Designing a minibinder against a Holdemania amidohydrolase

A tryptophan sits on a beta strand of this target, with a phenylalanine two places along and a helix running beside them. The protein is a nicotinamide-nucleotide amidohydrolase family member from Holdemania, possibly represented here by a single domain, and its partner is a 65-residue minibinder. Every structure and binding effect described here is computed, and none has been measured.

Target sequence: MKANSMAELAELIRQKQWTLCSCESCTGGLFSSRLTEVPGVSAFFKGGVVTYWTEVKTNVVHVDPAIIEAEGVVSEATAKAMAEQCAELMHCDMAVAFTGNAGPDVMENKPAGMICTAIHVPGQTWTFTDLLNGTRQEVREQIVERVTERSLTILRQIW

Starting binder sequence: SASERRVTVTRDGVTFSYTADELEALYEEFQREGGADSPAARRRRRDPDTIDPRDIPLLLLLLRQ

Structure prediction before any mutation:
């Protein structure tokens, strides 16, 4: 079996004995789908919430509506809140979040391919903005790969 | 433009956001002061509003990904 970044990520989280959850908007569950291709992730992956509508972000995950009013749903502030609130909701150590314009349609006058993401661990949250090129599906796949690689980089440094 | 890529981390309610150029300048300053274990770096770690110089290589790696 070829090693890939998702399999490496799963092994690191398992070794740390952390739990992981996800909060996905534009990716529609693709991060969770790719992670669950790795055998044995049920040992640490509690699950995820697909917050496709704004009201699911506020009412289910408890993102503060003031953040969305001030920054929009396509923002690092919203991605941060999605990750931190999802980790709290599910009692997970780690959370990843995705929100943005996969395209071709856009919202908030922000460009197609603009994706905001967050990686939350205890005491720290990293956020990123990426402007990705390609089809809707290519953008979604690229951002999942980037968050996976960034998670690996962060975990290797803090552990 | 404002297209310069930044890495942003929030730690204990404090947000740090840097470009690669800012991080490289900070890292050179820390190296001149004797590295991450220098008196100046230890003072910076005690200031909650100042980046821990030990995190700079991580932030640079994240910016390149």
């Amino acid at each position: 079996m070829k090693a890939n970044s998702m399999a490496e990520l799963a092994e690191l989280i398992r070794q740390k004995q952390w739990t992981l959850c996800s909060c996905e908007s534009c990716t529609g569950g693709l991060f969770s789908s790719r992670l669950t291709e790795v055998p044995g992730v049920s040992a640490f992956f509690k699950g995820g919430v697909v917050t496709y509508w704004t009201e699911v972000k506020t009412n289910v995950v408890h993102v503060d509506p003031a953040i969305i009013e001030a920054e929009g749903v396509v923002s690092e502030a919203t991605a941060k809140a999605m990750a931190e609130q999802c980790a709290e909701l599910m009692h997970c150590d780690m959370a990843v979040a995705f929100t943005g314009n996969a395209g071709p349609d856009v919202m908030e006058n922000k460009p197609a391919g603009m994706i905001c993401t967050a990686i939350h661990v205890p005491g720290q949250t990293w956020t990123f903005t990426d402007l990705l090129n390609g089809t809707r599906q290519e953008v979604r796949e690229q951002i999942v790969e980037r968050v996976t690689e960034r998670s690996l980089t962060i975990l290797r440094q803090i552990w | 433009s404002a297209s310069e890529r930044r890495v942003t981390v929030t730690r204990d309610g404090v947000t740090f956001s840097y470009t690669a150029d800012e991080l490289e300048a900070l890292y050179e300053e820390f190296q001149r002061e004797g590295g991450a274990d220098s008196p100046a770096a230890r003072r910076r770690r005690r200031d909650p509003d100042t980046i821990d110089p030990r995190d700079i290589p991580l932030l640079l790696l994240l910016l390149r990904q």

Substitutions are always in the binder, and residues numbered above 65 always belong to the target. The binder's first strand initially pairs with the target's strand through backbone hydrogen bonds: Thr8 with Thr127, Thr10 with Thr125, and Asp12, just past the strand, with Gly123. Leucines from the binder's third helix lie against the tryptophan, Trp126, and the neighboring target helix. Each candidate is built on the baseline, the best design so far, and compared with it.

What happens with T8M? Predicted binding is weaker. Thr8 pairs its backbone with the target's Thr127, and with methionine the binder has no reliable placement. Methionine can make the same backbone bonds, so the likely cause is the loss of threonine's hydroxyl or its strand-favoring branched shape.

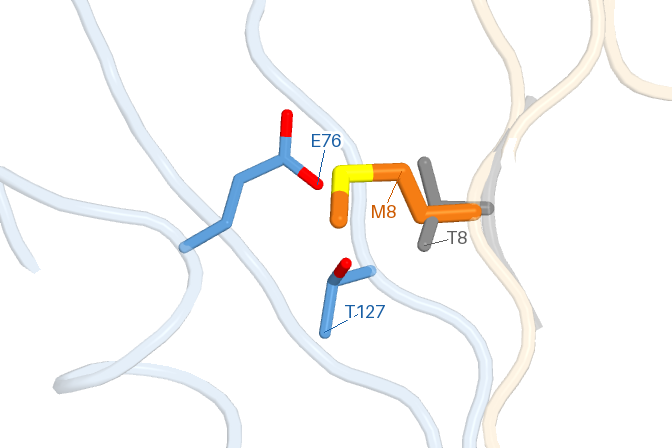
T8M near the target's Glu76 and Thr127, with the old side chain in gray, the new one in orange and target residues in blue. Only one of the repeated predictions is pictured each time, with dashes for its possible hydrogen bonds; the text follows the consensus of the predictions, so the two can differ.

How do A2L, R11F and L60A fare together? The candidate ranks lower, and its position on the target is uncertain. Of the original residues, only Arg11 has a steady contact, against the target's Gln124. Phenylalanine may suit that polar neighbor poorly, though the other substitutions could contribute.

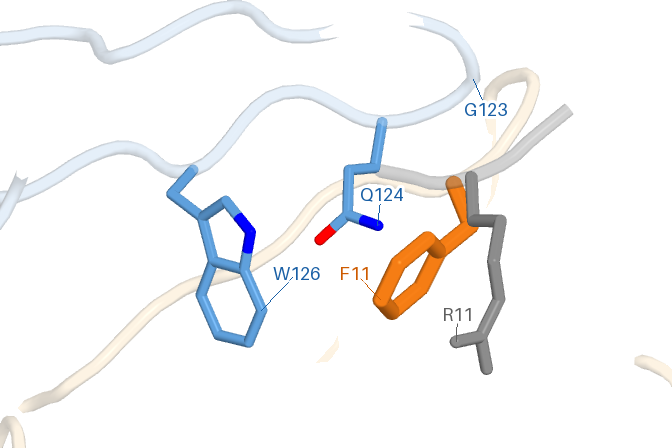
R11F beside the target's Gly123, Gln124 and Trp126.

What about V9F, L62A and Q65D? They bring a large predicted loss, with no dependable model of the complex. Val9 rests on the target's Trp126, Gln65 hydrogen-bonds to Thr153, and Leu62 nestles among Trp126, Phe128, Arg150, Thr153 and Ile154. Alanine would leave much of that space empty, which is one plausible cause among several.

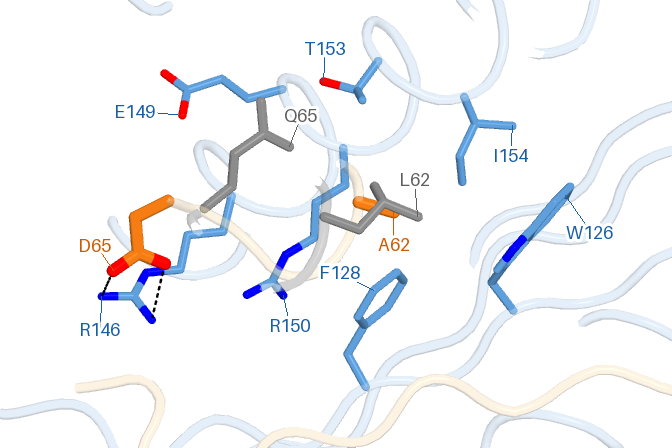
L62A and Q65D among the target's Trp126, Phe128, Glu149, Arg150 and Thr153.

Where do R11Y, D52F and I56L leave the design? It ranks far lower and finds no clear docking position. Arg11 gives up its place against the target's Gln124 to a rigid ring. Asp52 and Ile56 have no steady target contacts, so any effect from them may come through the binder's fold.

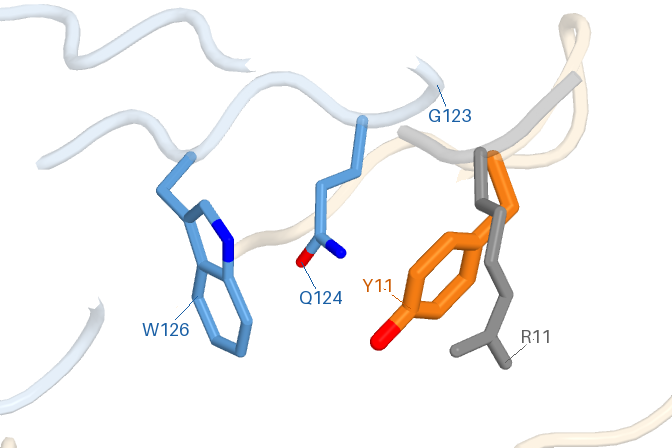
R11Y near the target's Gly123, Gln124 and Trp126.

What follows from V9I, L58R and L62V? The combination is predicted to be deleterious, and the binding arrangement is unresolved. Val9, Leu58 and Leu62 all touch the target's Trp126 in the baseline. Adding a charge at 58 and shortening 62 could each disturb this hydrophobic cluster.

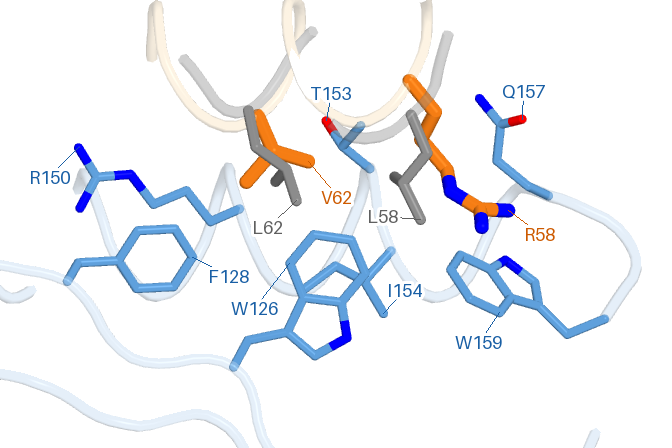
L62V and L58R with the target's Trp126, Phe128, Thr153, Ile154 and Gln157.

How does a candidate with T10A, L58V and Q65F compare? It is inferior by the score, with no trustworthy placement. Alanine and valine offer less surface where Thr10 meets the target's Lys80 and Leu58 meets Trp126, Thr153 and Gln157. Phenylalanine also cannot make Gln65's side-chain hydrogen bond to Thr153.

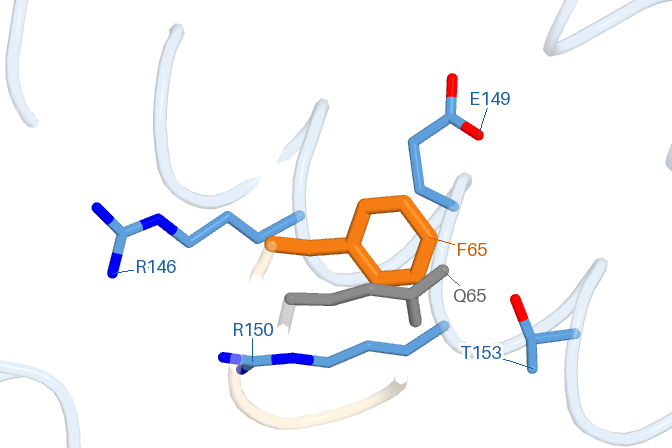
Q65F near the target's Arg146, Glu149, Arg150 and Thr153.

What is the effect of L58T, L59I and L62F? The result is a predicted loss, and the complex is poorly defined. All three leucines lie against the target's Trp126. Threonine and isoleucine suit helices less well than leucine, and phenylalanine may fit awkwardly at 62, but these effects cannot be separated.

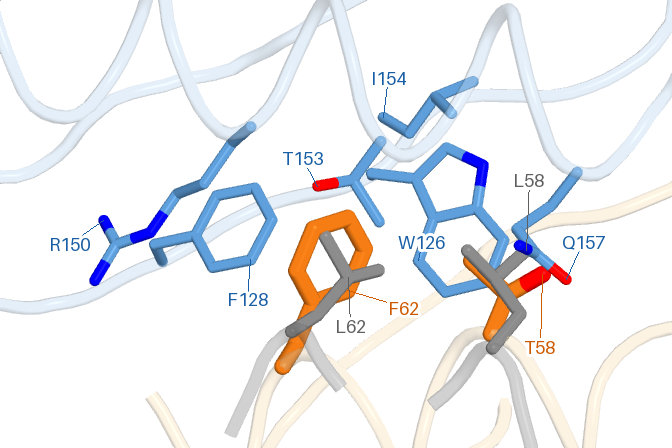
L62F and L58T beside the target's Trp126, Phe128, Thr153 and Gln157.

And R11F with F30W and I56L? Predicted binding is weaker, without a convincing docked structure. Again only Arg11, against the target's Gln124, is a steady interface residue. Rings at 11 keep appearing in lower-ranked candidates, although always alongside other substitutions.

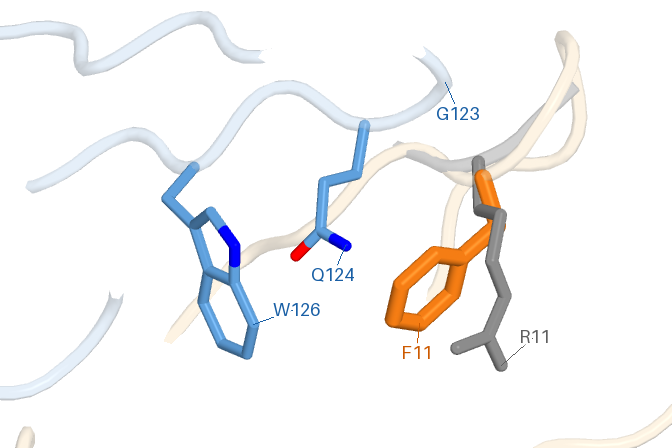
R11F with the target's Gly123, Gln124 and Trp126.

What do E4D, T15S and D55E do? They give a predicted gain and become the new baseline. None of the old residues holds a steady contact. Now Asp4 grazes the target's Thr129 and Glu55 brushes Gln124, while Ser15 stays clear.

The larger changes lie elsewhere. The binder's Arg6 pairs its backbone with Thr129, Val7 meets Phe128, and Val9 reaches Gln124. Meanwhile Asp12 loses its bond to Gly123, and Leu58 leaves Trp126 and Thr153. Pairing toward Thr129 may be worth more than the lost contacts, though no single substitution can take the credit.

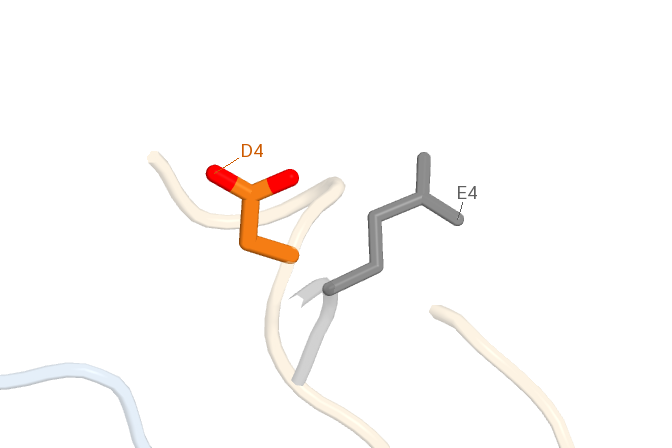
E4D, with the old binder laid onto the new pose and no target residue close enough to draw.

How do A2L, V7I and F30V perform? This candidate ranks higher, and all three are carried forward. Ile7 sits against the target's Phe128 as valine did, perhaps covering more of the ring while keeping a branched shape. Positions 2 and 30 make no steady contact before or after. Elsewhere, the binder's Asp4 gains a contact with Leu131, and Arg6 with Glu76. A2L has now appeared in both a loss and a gain, so its own effect is unclear.

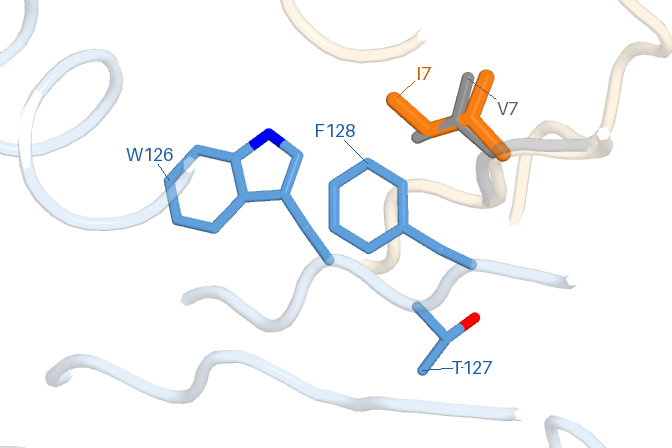
V7I beside the target's Trp126, Thr127 and Phe128.

Does Y27E make a difference? It is predicted to be about neutral, and the baseline keeps tyrosine. Neither side chain at this position in the binder's first helix steadily touches the target, which may explain why such different chemistry is tolerated.

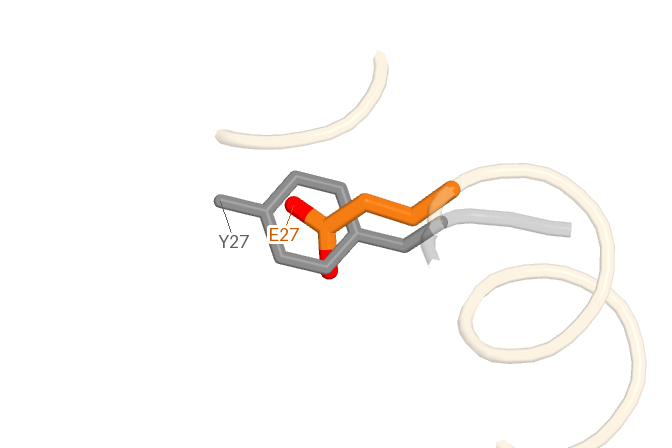
Y27E, with no target residue near enough to draw.

What comes of R6G, I7Q and R11E? Predicted binding is much weaker, and no placement is reliable. In the baseline, Arg6 lies against the target's Glu76 and pairs with Thr129, Ile7 covers Phe128, and Arg11 now hydrogen-bonds to Gln124. Flexible glycine could loosen the strand, glutamine is a polar partner for an aromatic ring, and glutamate reverses the charge at 11.

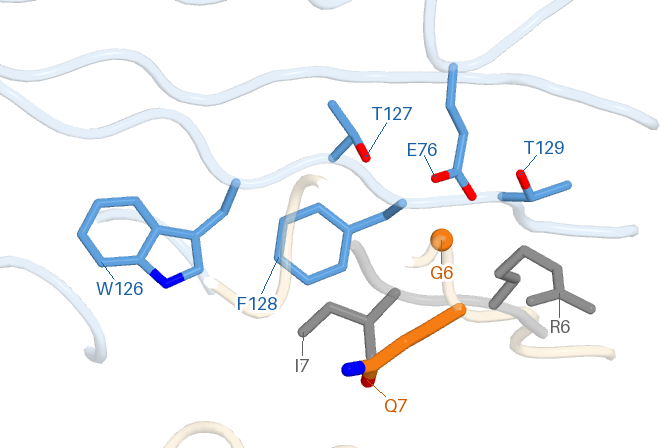
I7Q and R6G near the target's Glu76, Phe128 and Thr129.

How about R5E, R6S and R11H? The candidate is far inferior by the score, and it docks differently. The baseline's Arg5 forms a salt bridge with the target's Asp130, despite sitting near the like charges of Arg146 and Arg150. Glu5 instead bridges to Arg146, lies along Leu131, Leu132 and Asn133, and hydrogen-bonds to the Asn133 backbone. Ser6 pairs with Leu131 in place of Thr129 and lacks the Glu76 contact. His11 keeps a hydrogen bond to Gln124 and touches Trp126. The new contacts apparently do not make up for the shifted strand pairing.

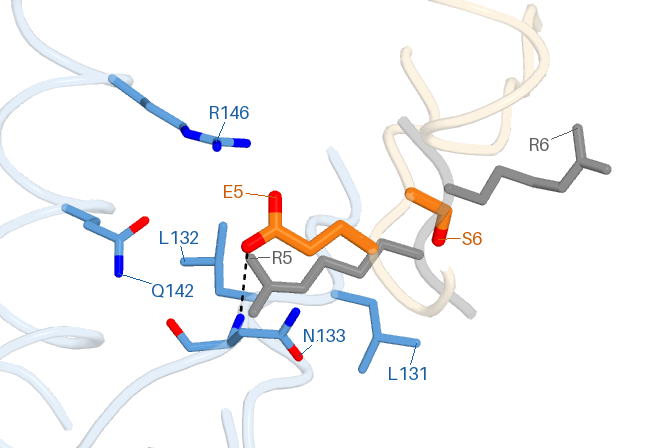
R5E and R6S near the target's Leu131, Asn133 and Arg146, with the old binder laid onto the new pose.

What do D4P, I7F and L63I bring? They are predicted to be strongly deleterious, leaving the docking uncertain. Asp4 rests on the target's Leu131, Ile7 on Phe128, and Leu63 only skims Arg150. Proline may constrain the approach to the binder's strand, and a ring at 7 may crowd a space that accepts valine and isoleucine.

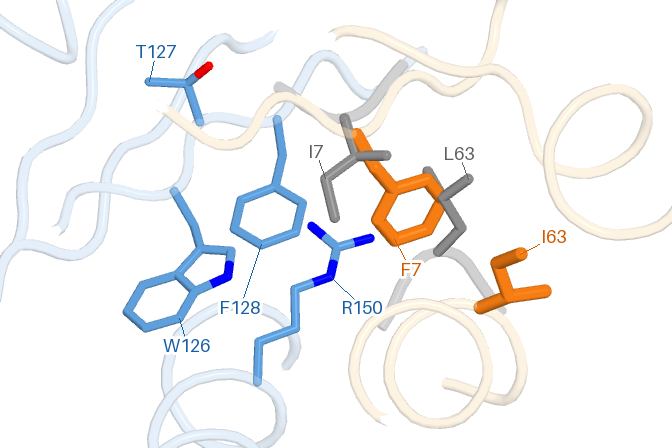
I7F and L63I with the target's Trp126, Phe128 and Arg150.

Where does the combination of R5N, R6Y and L59Y land? It ranks much lower. Asn5 trades the salt bridge with the target's Asp130 for a hydrogen bond to the Leu131 backbone. Tyr6 keeps the pairing with Thr129 and leans on that residue, but loses Glu76. Tyr59 only grazes Gln124 and Trp126, adding little to leucine's faint touch on Trp126. Removing two positive charges near acidic target residues is a plausible cause.

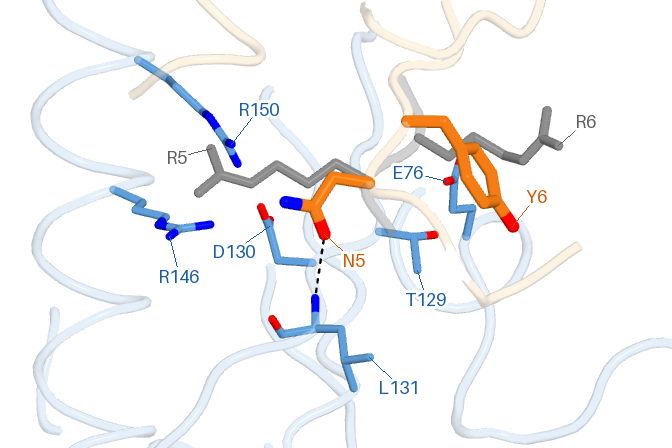
R6Y and R5N among the target's Glu76, Thr129, Asp130 and Leu131.

What does R5Y do alone? It produces a large predicted loss. Tyr5 lies against the target's Asp130 and hydrogen-bonds to Arg146, and the binder's Gln65 gains a backbone hydrogen bond to Arg146 too. The salt bridge is gone, however. Glutamate, asparagine and tyrosine all lack the positive charge, which suggests that attraction to Asp130 outweighs repulsion from the nearby arginines.

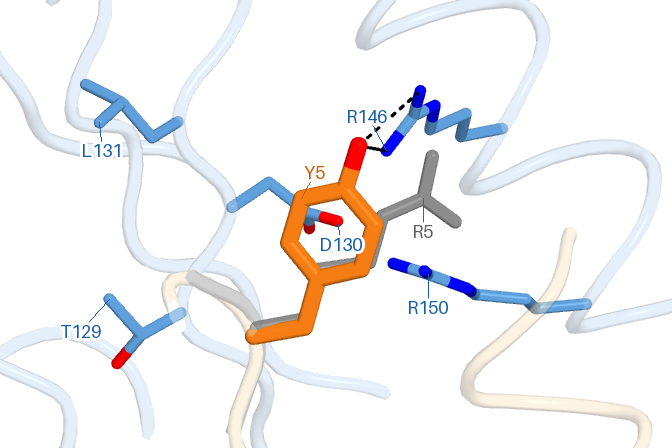
R5Y near the target's Asp130, Arg146 and Arg150.

How do D4F, T8R and L58R compare with the baseline? Predicted binding is far weaker, with no well-defined complex. The substitutions replace Asp4 against the target's Leu131, Leu58 against Gln157, and Thr8, which here hydrogen-bonds to Glu76 as well as pairing with Thr127. Arginine might seem a good partner for Glu76, but like methionine it is long and unbranched near the backbone. Position 8 may need threonine's compact shape, though this candidate does not isolate it.

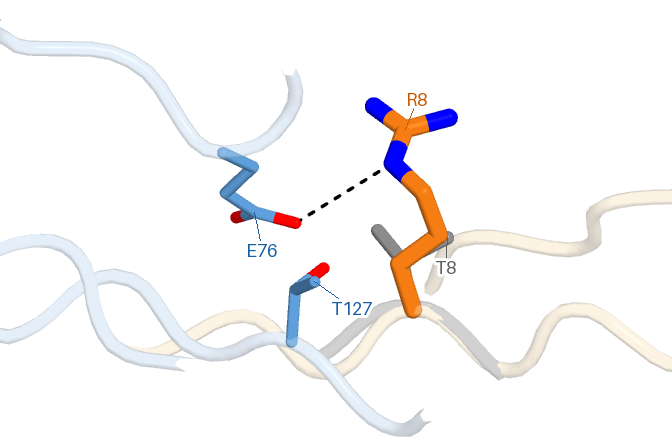
T8R beside the target's Glu76 and Thr127.

What is the outcome of A20F? It is predicted to be beneficial and joins the baseline. Neither alanine nor phenylalanine at this spot in the binder's first helix has a steady target contact, so the interface does not explain the gain. Better packing within the binder is one possibility.

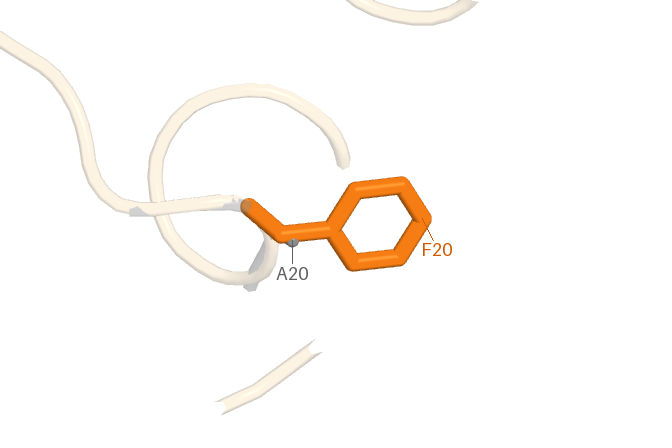
A20F, with no target residue within drawing range.

That candidate is the best overall, carrying A2L, E4D, V7I, T15S, A20F, F30V and D55E. It ranks far higher than the starting design, and its interface is predicted with confidence.

Final binder sequence: SLSDRRITVTRDGVSFSYTFDELEALYEEVQREGGADSPAARRRRRDPDTIDPREIPLLLLLLRQ

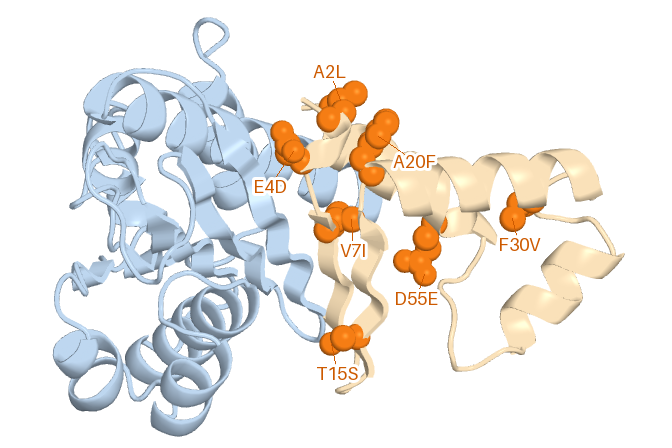
The whole final complex, with the target in pale blue, the binder in pale orange and side chains that differ from the start as orange spheres.

For this target, the predictions favor a binder strand that pairs backbone to backbone, with positions 6, 8 and 10 opposite Thr129, Thr127 and Thr125. One face is polar: Arg6 and Thr8 meet the target's Glu76, and Thr10 meets Lys80. The other carries compact, branched hydrophobic residues, Ile7 on Phe128 and Val9 on Trp126. At the ends, Asp4 rests on Leu131 and Arg11 hydrogen-bonds to Gln124. Arginine is favored at 5, although its salt bridge to Asp130 is not evident in the final model.

On the binder's third helix, the predictions favor leucines: Leu58 against Gln157, Leu61 against Thr153, and Leu62 among Phe128, Arg150, Thr153 and Ile154. The polar Gln65 follows, touching Glu149 and hydrogen-bonding to Thr153.

The clearest things to avoid are tyrosine at 5 and methionine at 8, each a predicted loss on its own. With less certainty, since the evidence comes from combinations, the predictions also disfavor rings at 7, 9 and 11, giving up arginine at 6, and replacing leucine at 58 or 62.